Designing a nanobody against a bacterial response regulator

A phenylalanine on a helix, with charged residues close by, was the landmark of this site on a response regulator from Pseudomonadota. Each binding outcome below came from computation, as did each structure, and none was measured.

Target sequence: MIKNHFIIAIVDDDIRLLESMEDLLESAGYNVCCYHSAVSLLRKGMSDIDLIITDISMPEMDGFELMKIVRRISPKTPVFLITGRHEIADQRRAQEVSYLFRKPFDEKELLTAIGKVLHEHLEED

Starting nanobody: EVQLVESGGGLVQPGGSLRLSCAASGSTFGSLIMAWYRQAPGKGRELVAGIARLGITIYADSVKGRFTISRDNAKNTLYLQMNSLRPEDTAVYYCAFEQFYGGRLESTQYWGQGTLVTVSS

The predicted pose of the binder on its target:
Amino acid sequence: MIKNHFIIAIVDDDIRLLESMEDLLESAGYNVCCYHSAVSLLRKGMSDIDLIITDISMPEMDGFELMKIVRRISPKTPVFLITGRHEIADQRRAQEVSYLFRKPFDEKELLTAIGKVLHEHLEED
Amino acid sequence: EVQLVESGGGLVQPGGSLRLSCAASGSTFGSLIMAWYRQAPGKGRELVAGIARLGITIYADSVKGRFTISRDNAKNTLYLQMNSLRPEDTAVYYCAFEQFYGGRLESTQYWGQGTLVTVSS
């Protein structure tokens, strides 16, 4: 399997989801960094991250807050949001800036969206 | 309703230092990020430094190690200490304050009028 140069950050306080998403994305050839909180991502820094995938519901700083901060400090970095069923009321707000995915999400749909966002300029990996 | 007033800009020689201040009046409740941006002539506005909620500081790569952002909550004032200034730091510097209420994307962003920093011999 050939790994590309893209680095995807996954942010979720659910360790099992982090592990399953890491396996999926690495099997598709992406480099993955996992973070258990939005705060840990921001403290570590984002200078080499090409895409952020974050859960909405997290302690201390939720995914909407994280997305807003990222929009201000790294406006070219796309942010995908993941939501549970009970968060349907928040989906309209997320449509402004990124893709929104419901749990459980369709793996093909997620990978297609990632590819579209990272490869839109037709760059070879 | 927040009003922001920047001060501390001026003319300085390369290698010099300046300290910018941004005094906020009105309610600062619920701030998500307090930041300094700059805009050089003919260029877009760019982030220089910010303090996000929970005290997380953020710097543009071009200013890391030279600039320090801080705030004084008792005085409701944001600071930018600028050291080792270079001609390419010449710009109008703007203070921005963004409030974000609950789990909503909608926010109110407040801007000052800007303060000019010129770095030239």

Numbering ran sequentially along each chain, without an antibody scheme. A script made swaps in the binder, and each candidate was compared with the parent sequence, the best design up to that point. Initially, the binder's CDR3 loop covered target Phe64, its Leu32 lay against target Glu65, Lys68 and Ile69, and its Arg53 and Glu98 formed salt bridges with target Glu65 and Arg72, respectively.

The p.Leu105Pro variant's predicted affinity rose above that of the parent sequence. In CDR3, leucine had touched target Phe64, Met67 and Arg93. Proline exchanged Met67 for Val97 and added a backbone hydrogen bond to target Lys68, while binder Glu106 gained a salt bridge to target Arg93. The rigid ring may have settled the loop, and the swap was kept.

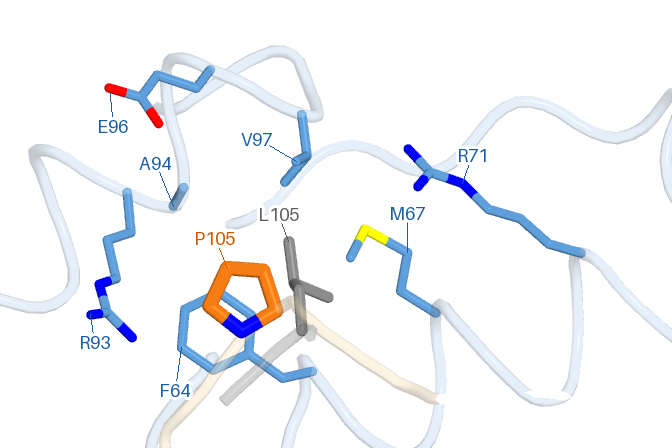
The p.Leu105Pro swap near target Phe64, Arg93 and Val97, with the old side chain gray, the new one orange and target residues blue. Throughout, dashed lines are the polar contacts of just the one model drawn; the text goes by what most predictions agree on, which may be fewer bonds.

The candidate carrying p.Phe100Met + p.Gly102Arg outperformed the parent sequence in modelled binding. Methionine preserved the phenylalanine's contacts with target Phe64, Glu65 and Lys68. Gly102 had only grazed target Asp62, whereas arginine formed a salt bridge to Glu65 and a hydrogen bond to the Met58 backbone. Positive charge plausibly suited this acidic patch, though neither swap was tested alone. Both were carried forward.

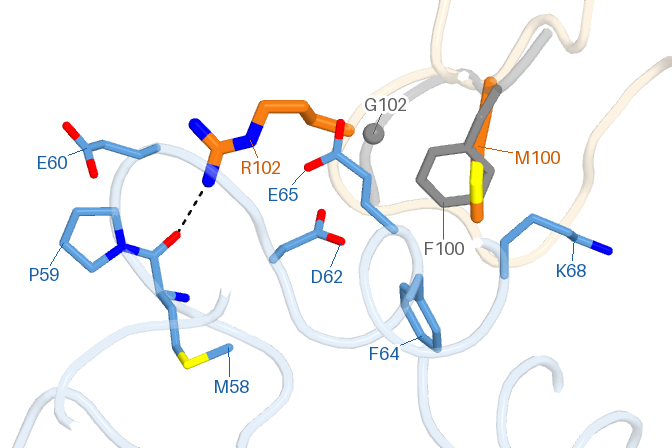
The p.Phe100Met + p.Gly102Arg swaps near target Met58, Phe64 and Glu65.

Against the target, p.Pro105Ile + p.Gln109Glu was predicted to perform on par with the parent sequence. Isoleucine added target Ala94 to proline's contacts, and glutamate turned a marginal contact with target Arg72 into a salt bridge. Exposed ion pairs often gain little over hydration, which may explain the tie. Neither swap was kept.

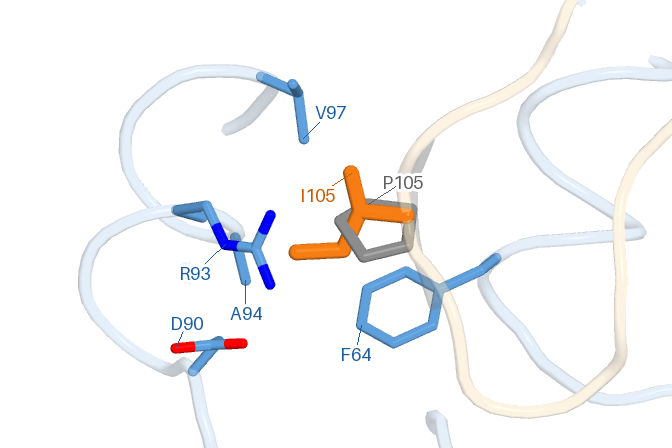
The p.Pro105Ile swap near target Phe64, Ala94 and Val97.

With p.Leu32Asn + p.Gln109Trp, the binder was expected to grip far worse. Tryptophan leaned on target Arg72, but the polar asparagine in CDR1 lost all of leucine's contacts. Binder Met100 also left target Phe64, and binder Arg102 lost its salt bridge, suggesting that the disturbance spread into CDR3. The pair was rejected.

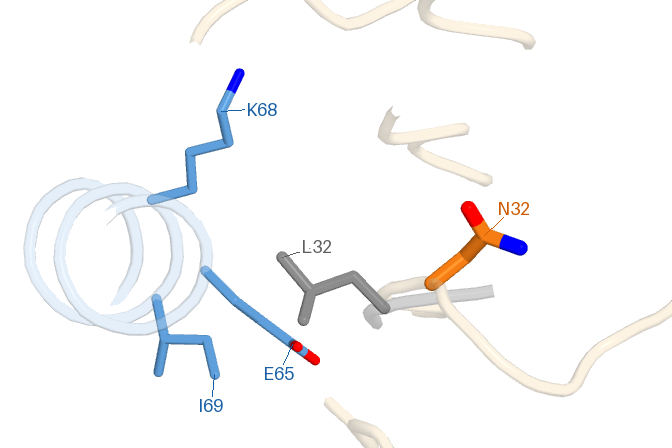
The p.Leu32Asn swap near target Glu65, Lys68 and Ile69.

When the binder carried p.Glu98Tyr + p.Ser107Ile, its predicted affinity fell steeply. In CDR3, Glu98 had paired with target Arg72, and Ser107 had hydrogen-bonded to target Lys68. The new side chains could supply neither that charge nor that small hydroxyl group. The complex could not be placed reliably, so the cause remained uncertain, and both swaps were dropped.

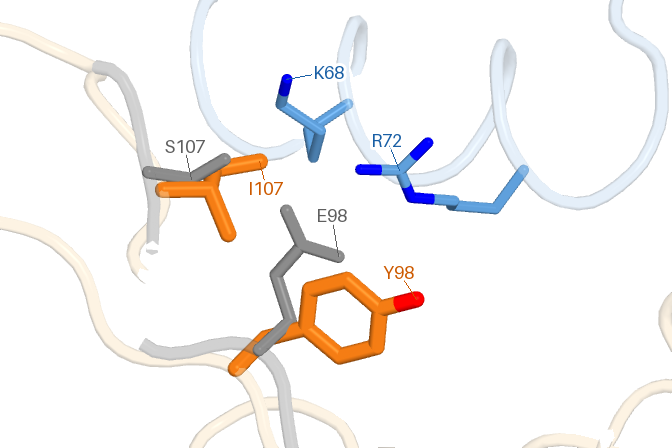
The p.Glu98Tyr + p.Ser107Ile variant, laid onto the earlier design's pose, near target Lys68 and Arg72.

Against the parent sequence, p.Phe29Ser + p.Gly55Asn likely won on computed binding. Neither position, in CDR1 and CDR2 respectively, held lasting contact with the target before or after. Binder Arg104 moved away from the like charge of target Arg93, and Pro105 traded target Val97 for Glu96, but the contacts offered no firm explanation. Both swaps were kept.

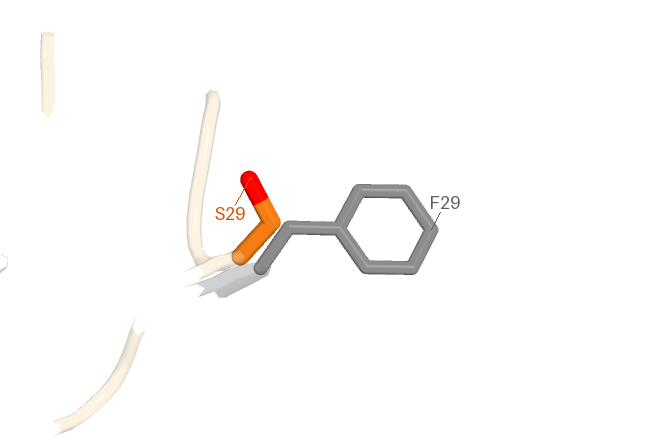
The p.Phe29Ser swap, with no target residue close enough to be drawn.

The p.Leu54Val + p.Pro105Asp variant's predicted affinity sank below that of the parent sequence. Valine in CDR2 kept a backbone hydrogen bond to target Arg43 but touched Val39 instead of Glu60. Aspartate lost target Glu96 and put a charge against Phe64, perhaps at a cost in desolvation. The pair was discarded.

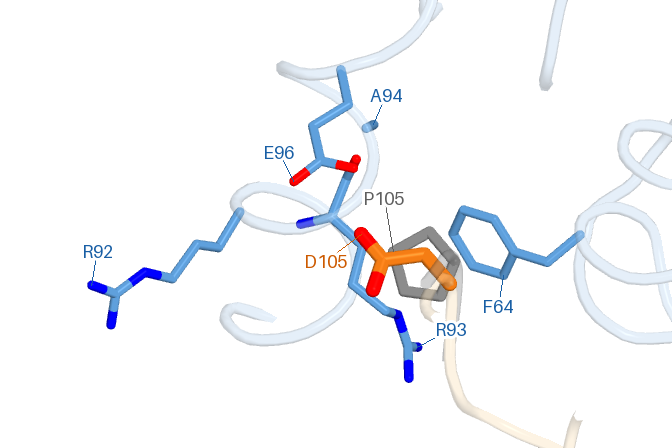
The p.Pro105Asp swap near target Phe64, Arg93 and Glu96.

The candidate carrying p.Gln109Phe matched the parent sequence in modelled binding. The ring rested against target Arg72, which glutamine had only brushed, while small contacts shifted elsewhere. This position seemed tolerant, and glutamine stayed.

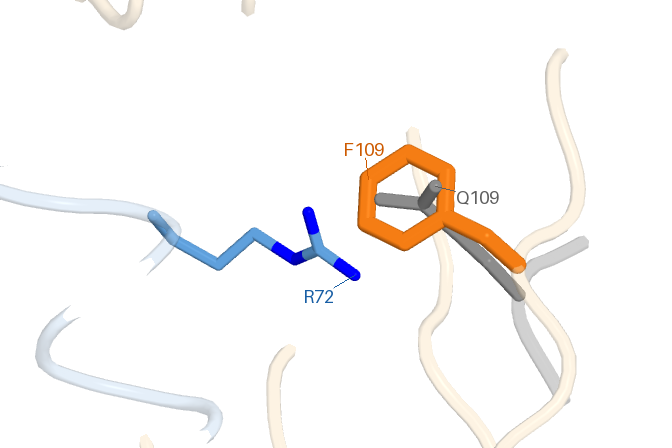
The p.Gln109Phe swap beside target Arg72.

Against the target, p.Leu32Trp + p.Ser107Phe was predicted to perform far worse than the parent sequence. Tryptophan held none of leucine's contacts, so being hydrophobic was apparently not enough. Phenylalanine touched target Lys68 without serine's hydrogen bond, and binder Met100 and Arg102 again lost contacts. Neither swap survived.

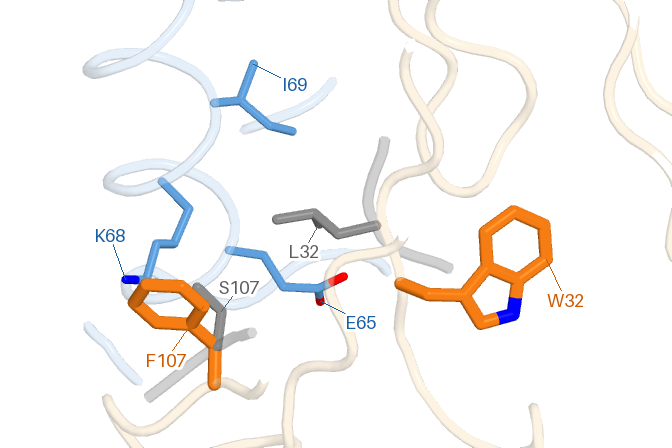
The p.Leu32Trp + p.Ser107Phe swaps near target Glu65, Lys68 and Ile69.

With p.Pro105Leu, the binder was expected to grip about the same. Leucine kept target Phe64, exchanged Arg93 and Glu96 for Val97, and made a backbone hydrogen bond to Lys68. Proline stayed, although its earlier advantage evidently depended on the surrounding sequence.

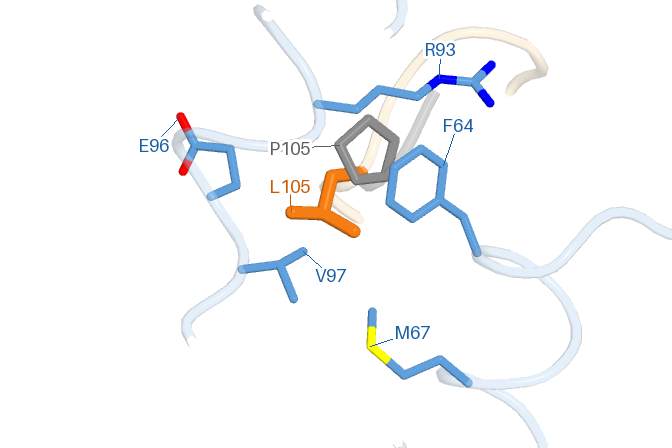
The p.Pro105Leu swap near target Phe64 and Val97.

When the binder carried p.Leu32Gly + p.Ile58Leu, its predicted affinity fell. Leu58 in CDR2 kept target Ile73 and added Ile69, but glycine had no side chain to replace the contacts of Leu32. Binder Met100 again left target Phe64. New hydrogen bonds elsewhere apparently did not compensate, and the pair was dropped.

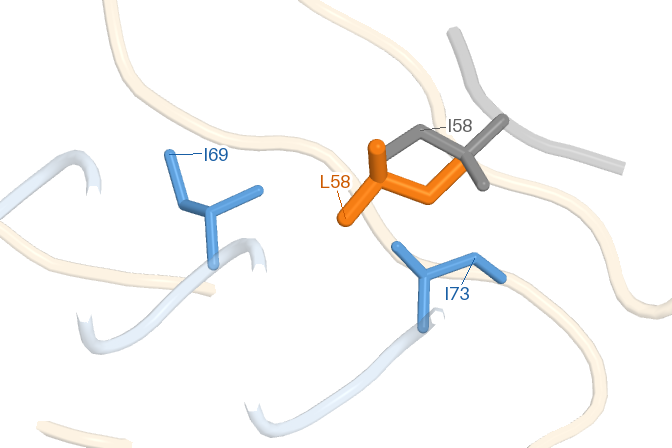
The p.Ile58Leu swap near target Ile69 and Ile73.

Against the parent sequence, p.Arg53Tyr + p.Arg104Met likely lost by a wide margin on computed binding. Arg53 in CDR2 had bound target Glu65 and the Glu60 backbone, whereas tyrosine only touched Met61. Position 104 lost just a faint contact with target Phe64, making the missing salt bridge and hydrogen bond the likelier cause. Both swaps were rejected.

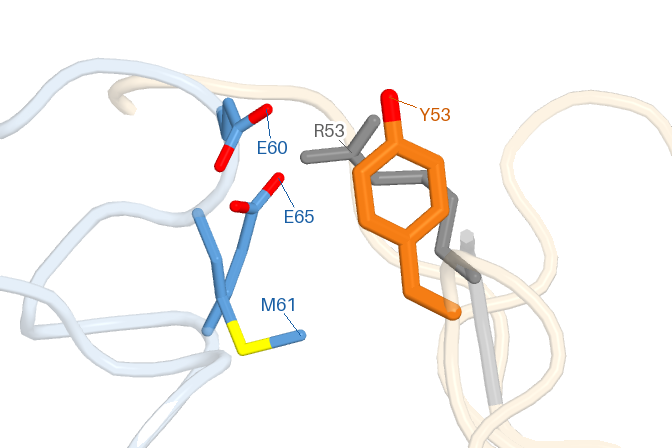
The p.Arg53Tyr swap near target Glu60, Met61 and Glu65.

The p.Ile33Leu + p.Pro105Ile variant's predicted affinity rose above that of the parent sequence. Leu33 in CDR1 reached target Arg72, which isoleucine had not, and framework Leu47 joined it. Ile105 kept target Phe64 and exchanged Arg93 and Glu96 for Val97, while binder Ser107 lost its hydrogen bond. Nonpolar packing at both sites may have helped, but the credit could not be divided. Both swaps were carried forward.

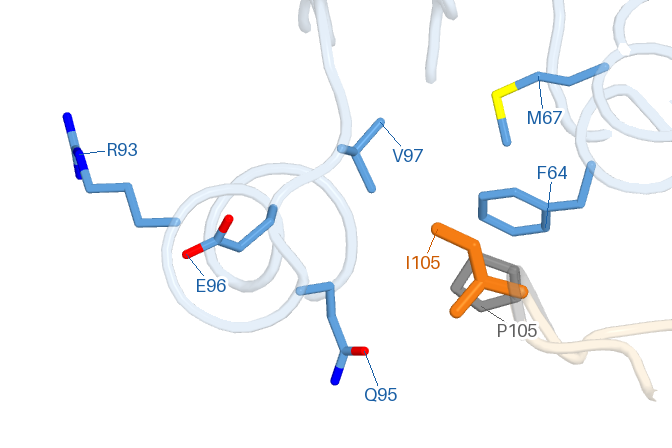
The p.Pro105Ile swap near target Phe64 and Val97.

The candidate carrying p.Ile56Val matched the parent sequence in modelled binding. The shorter CDR2 side chain still met target Val39 and Leu42 and added Arg43, so either branched residue seemed adequate. Isoleucine stayed.

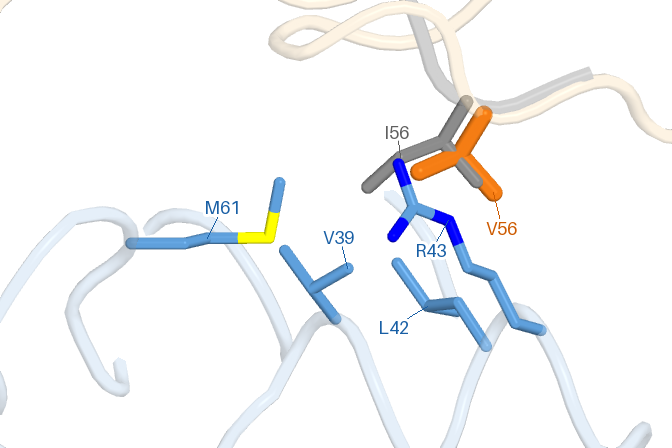
The p.Ile56Val swap near target Val39, Leu42 and Arg43.

Against the target, p.Ile105Val was predicted to perform on par with the parent sequence. Valine touched target Arg93 instead of Val97 but still covered Phe64, perhaps the more important contact. The swap was not kept.

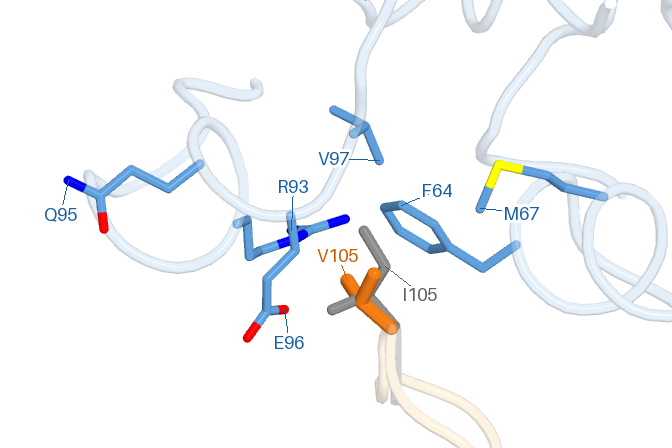
The p.Ile105Val swap near target Phe64, Arg93 and Val97.

With p.Arg53Lys + p.Ser107His, the binder was expected to grip worse. Lysine preserved arginine's bonds to target Glu60 and Glu65, and histidine added a hydrogen bond to target Lys68, although binder Leu47 left target Arg72. The contacts did not readily explain the loss, and the pair was dropped.

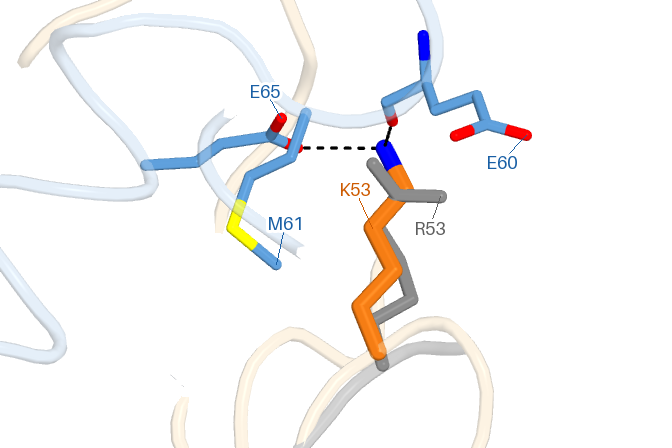
The p.Arg53Lys swap near target Glu60 and Glu65.

When the binder carried p.Ser107Gln, its predicted affinity fell. Serine had simply rested against target Lys68, while glutamine added hydrogen bonds to that residue's backbone and to Arg71. However, binder Met100 lost target Phe64 and Glu65. The larger side chain may have displaced the loop, and serine stayed.

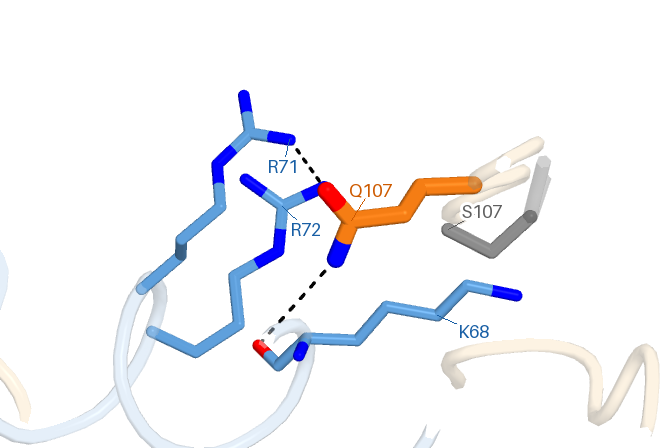
The p.Ser107Gln swap near target Lys68 and Arg71.

Against the parent sequence, p.Leu32Gln + p.Ile105Leu likely lost heavily on computed binding. Glutamine gave up the contacts of Leu32, and binder Met100 once more left target Phe64. Leu105 kept Phe64, lost Val97 and gained a backbone hydrogen bond to target Lys68. Since leucine had been tolerated there earlier, position 32 was the likelier cause. Neither swap was kept.

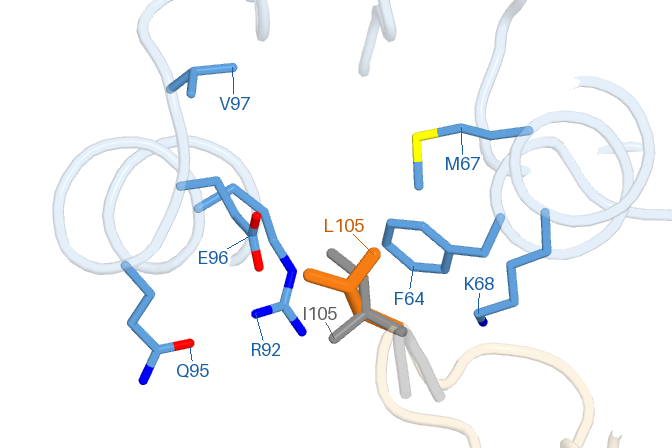
The p.Ile105Leu swap near target Phe64, Lys68 and Val97.

The best design overall therefore carried p.Phe29Ser + p.Ile33Leu + p.Gly55Asn + p.Phe100Met + p.Gly102Arg + p.Leu105Ile. It was predicted to bind far better than the starting nanobody, with a confidently modelled interface.

Final sequence: EVQLVESGGGLVQPGGSLRLSCAASGSTSGSLLMAWYRQAPGKGRELVAGIARLNITIYADSVKGRFTISRDNAKNTLYLQMNSLRPEDTAVYYCAFEQMYRGRIESTQYWGQGTLVTVSS

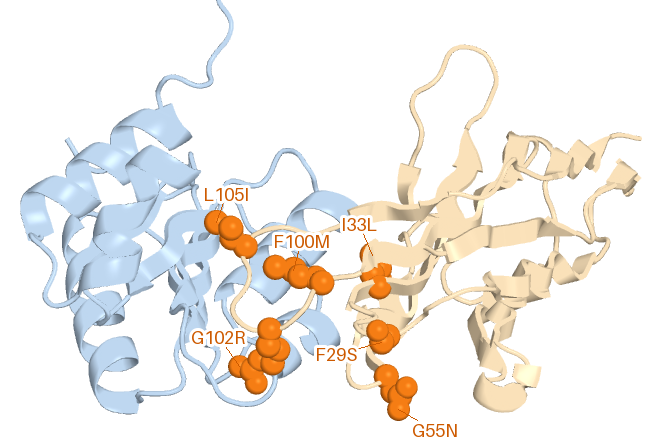
The final complex, with the target pale blue, the binder pale orange and side chains that differ from the start as orange spheres.

The predictions favored nonpolar cover for target Phe64, supplied by binder Met100 and by isoleucine, valine, leucine or proline at position 105. They favored binder Leu32 against target Glu65, Lys68 and Ile69, since every candidate replacing it lost, though always alongside another swap. Binder Arg53 and Arg102 suited the acidic patch around target Glu60, Asp62 and Glu65. Target Arg72 was met by the charge of binder Glu98 and the nonpolar surfaces of Leu33 and Leu47, while branched side chains at binder positions 56 and 58 covered target Val39, Leu42 and Ile73.

The predictions argued against enlarging binder Ser107 and, less directly, against aspartate at position 105 or removing the charges at 53 and 98. Extra contacts from position 109 brought no predicted gain, and new hydrogen bonds did not rescue candidates in which binder Met100 had slipped off target Phe64.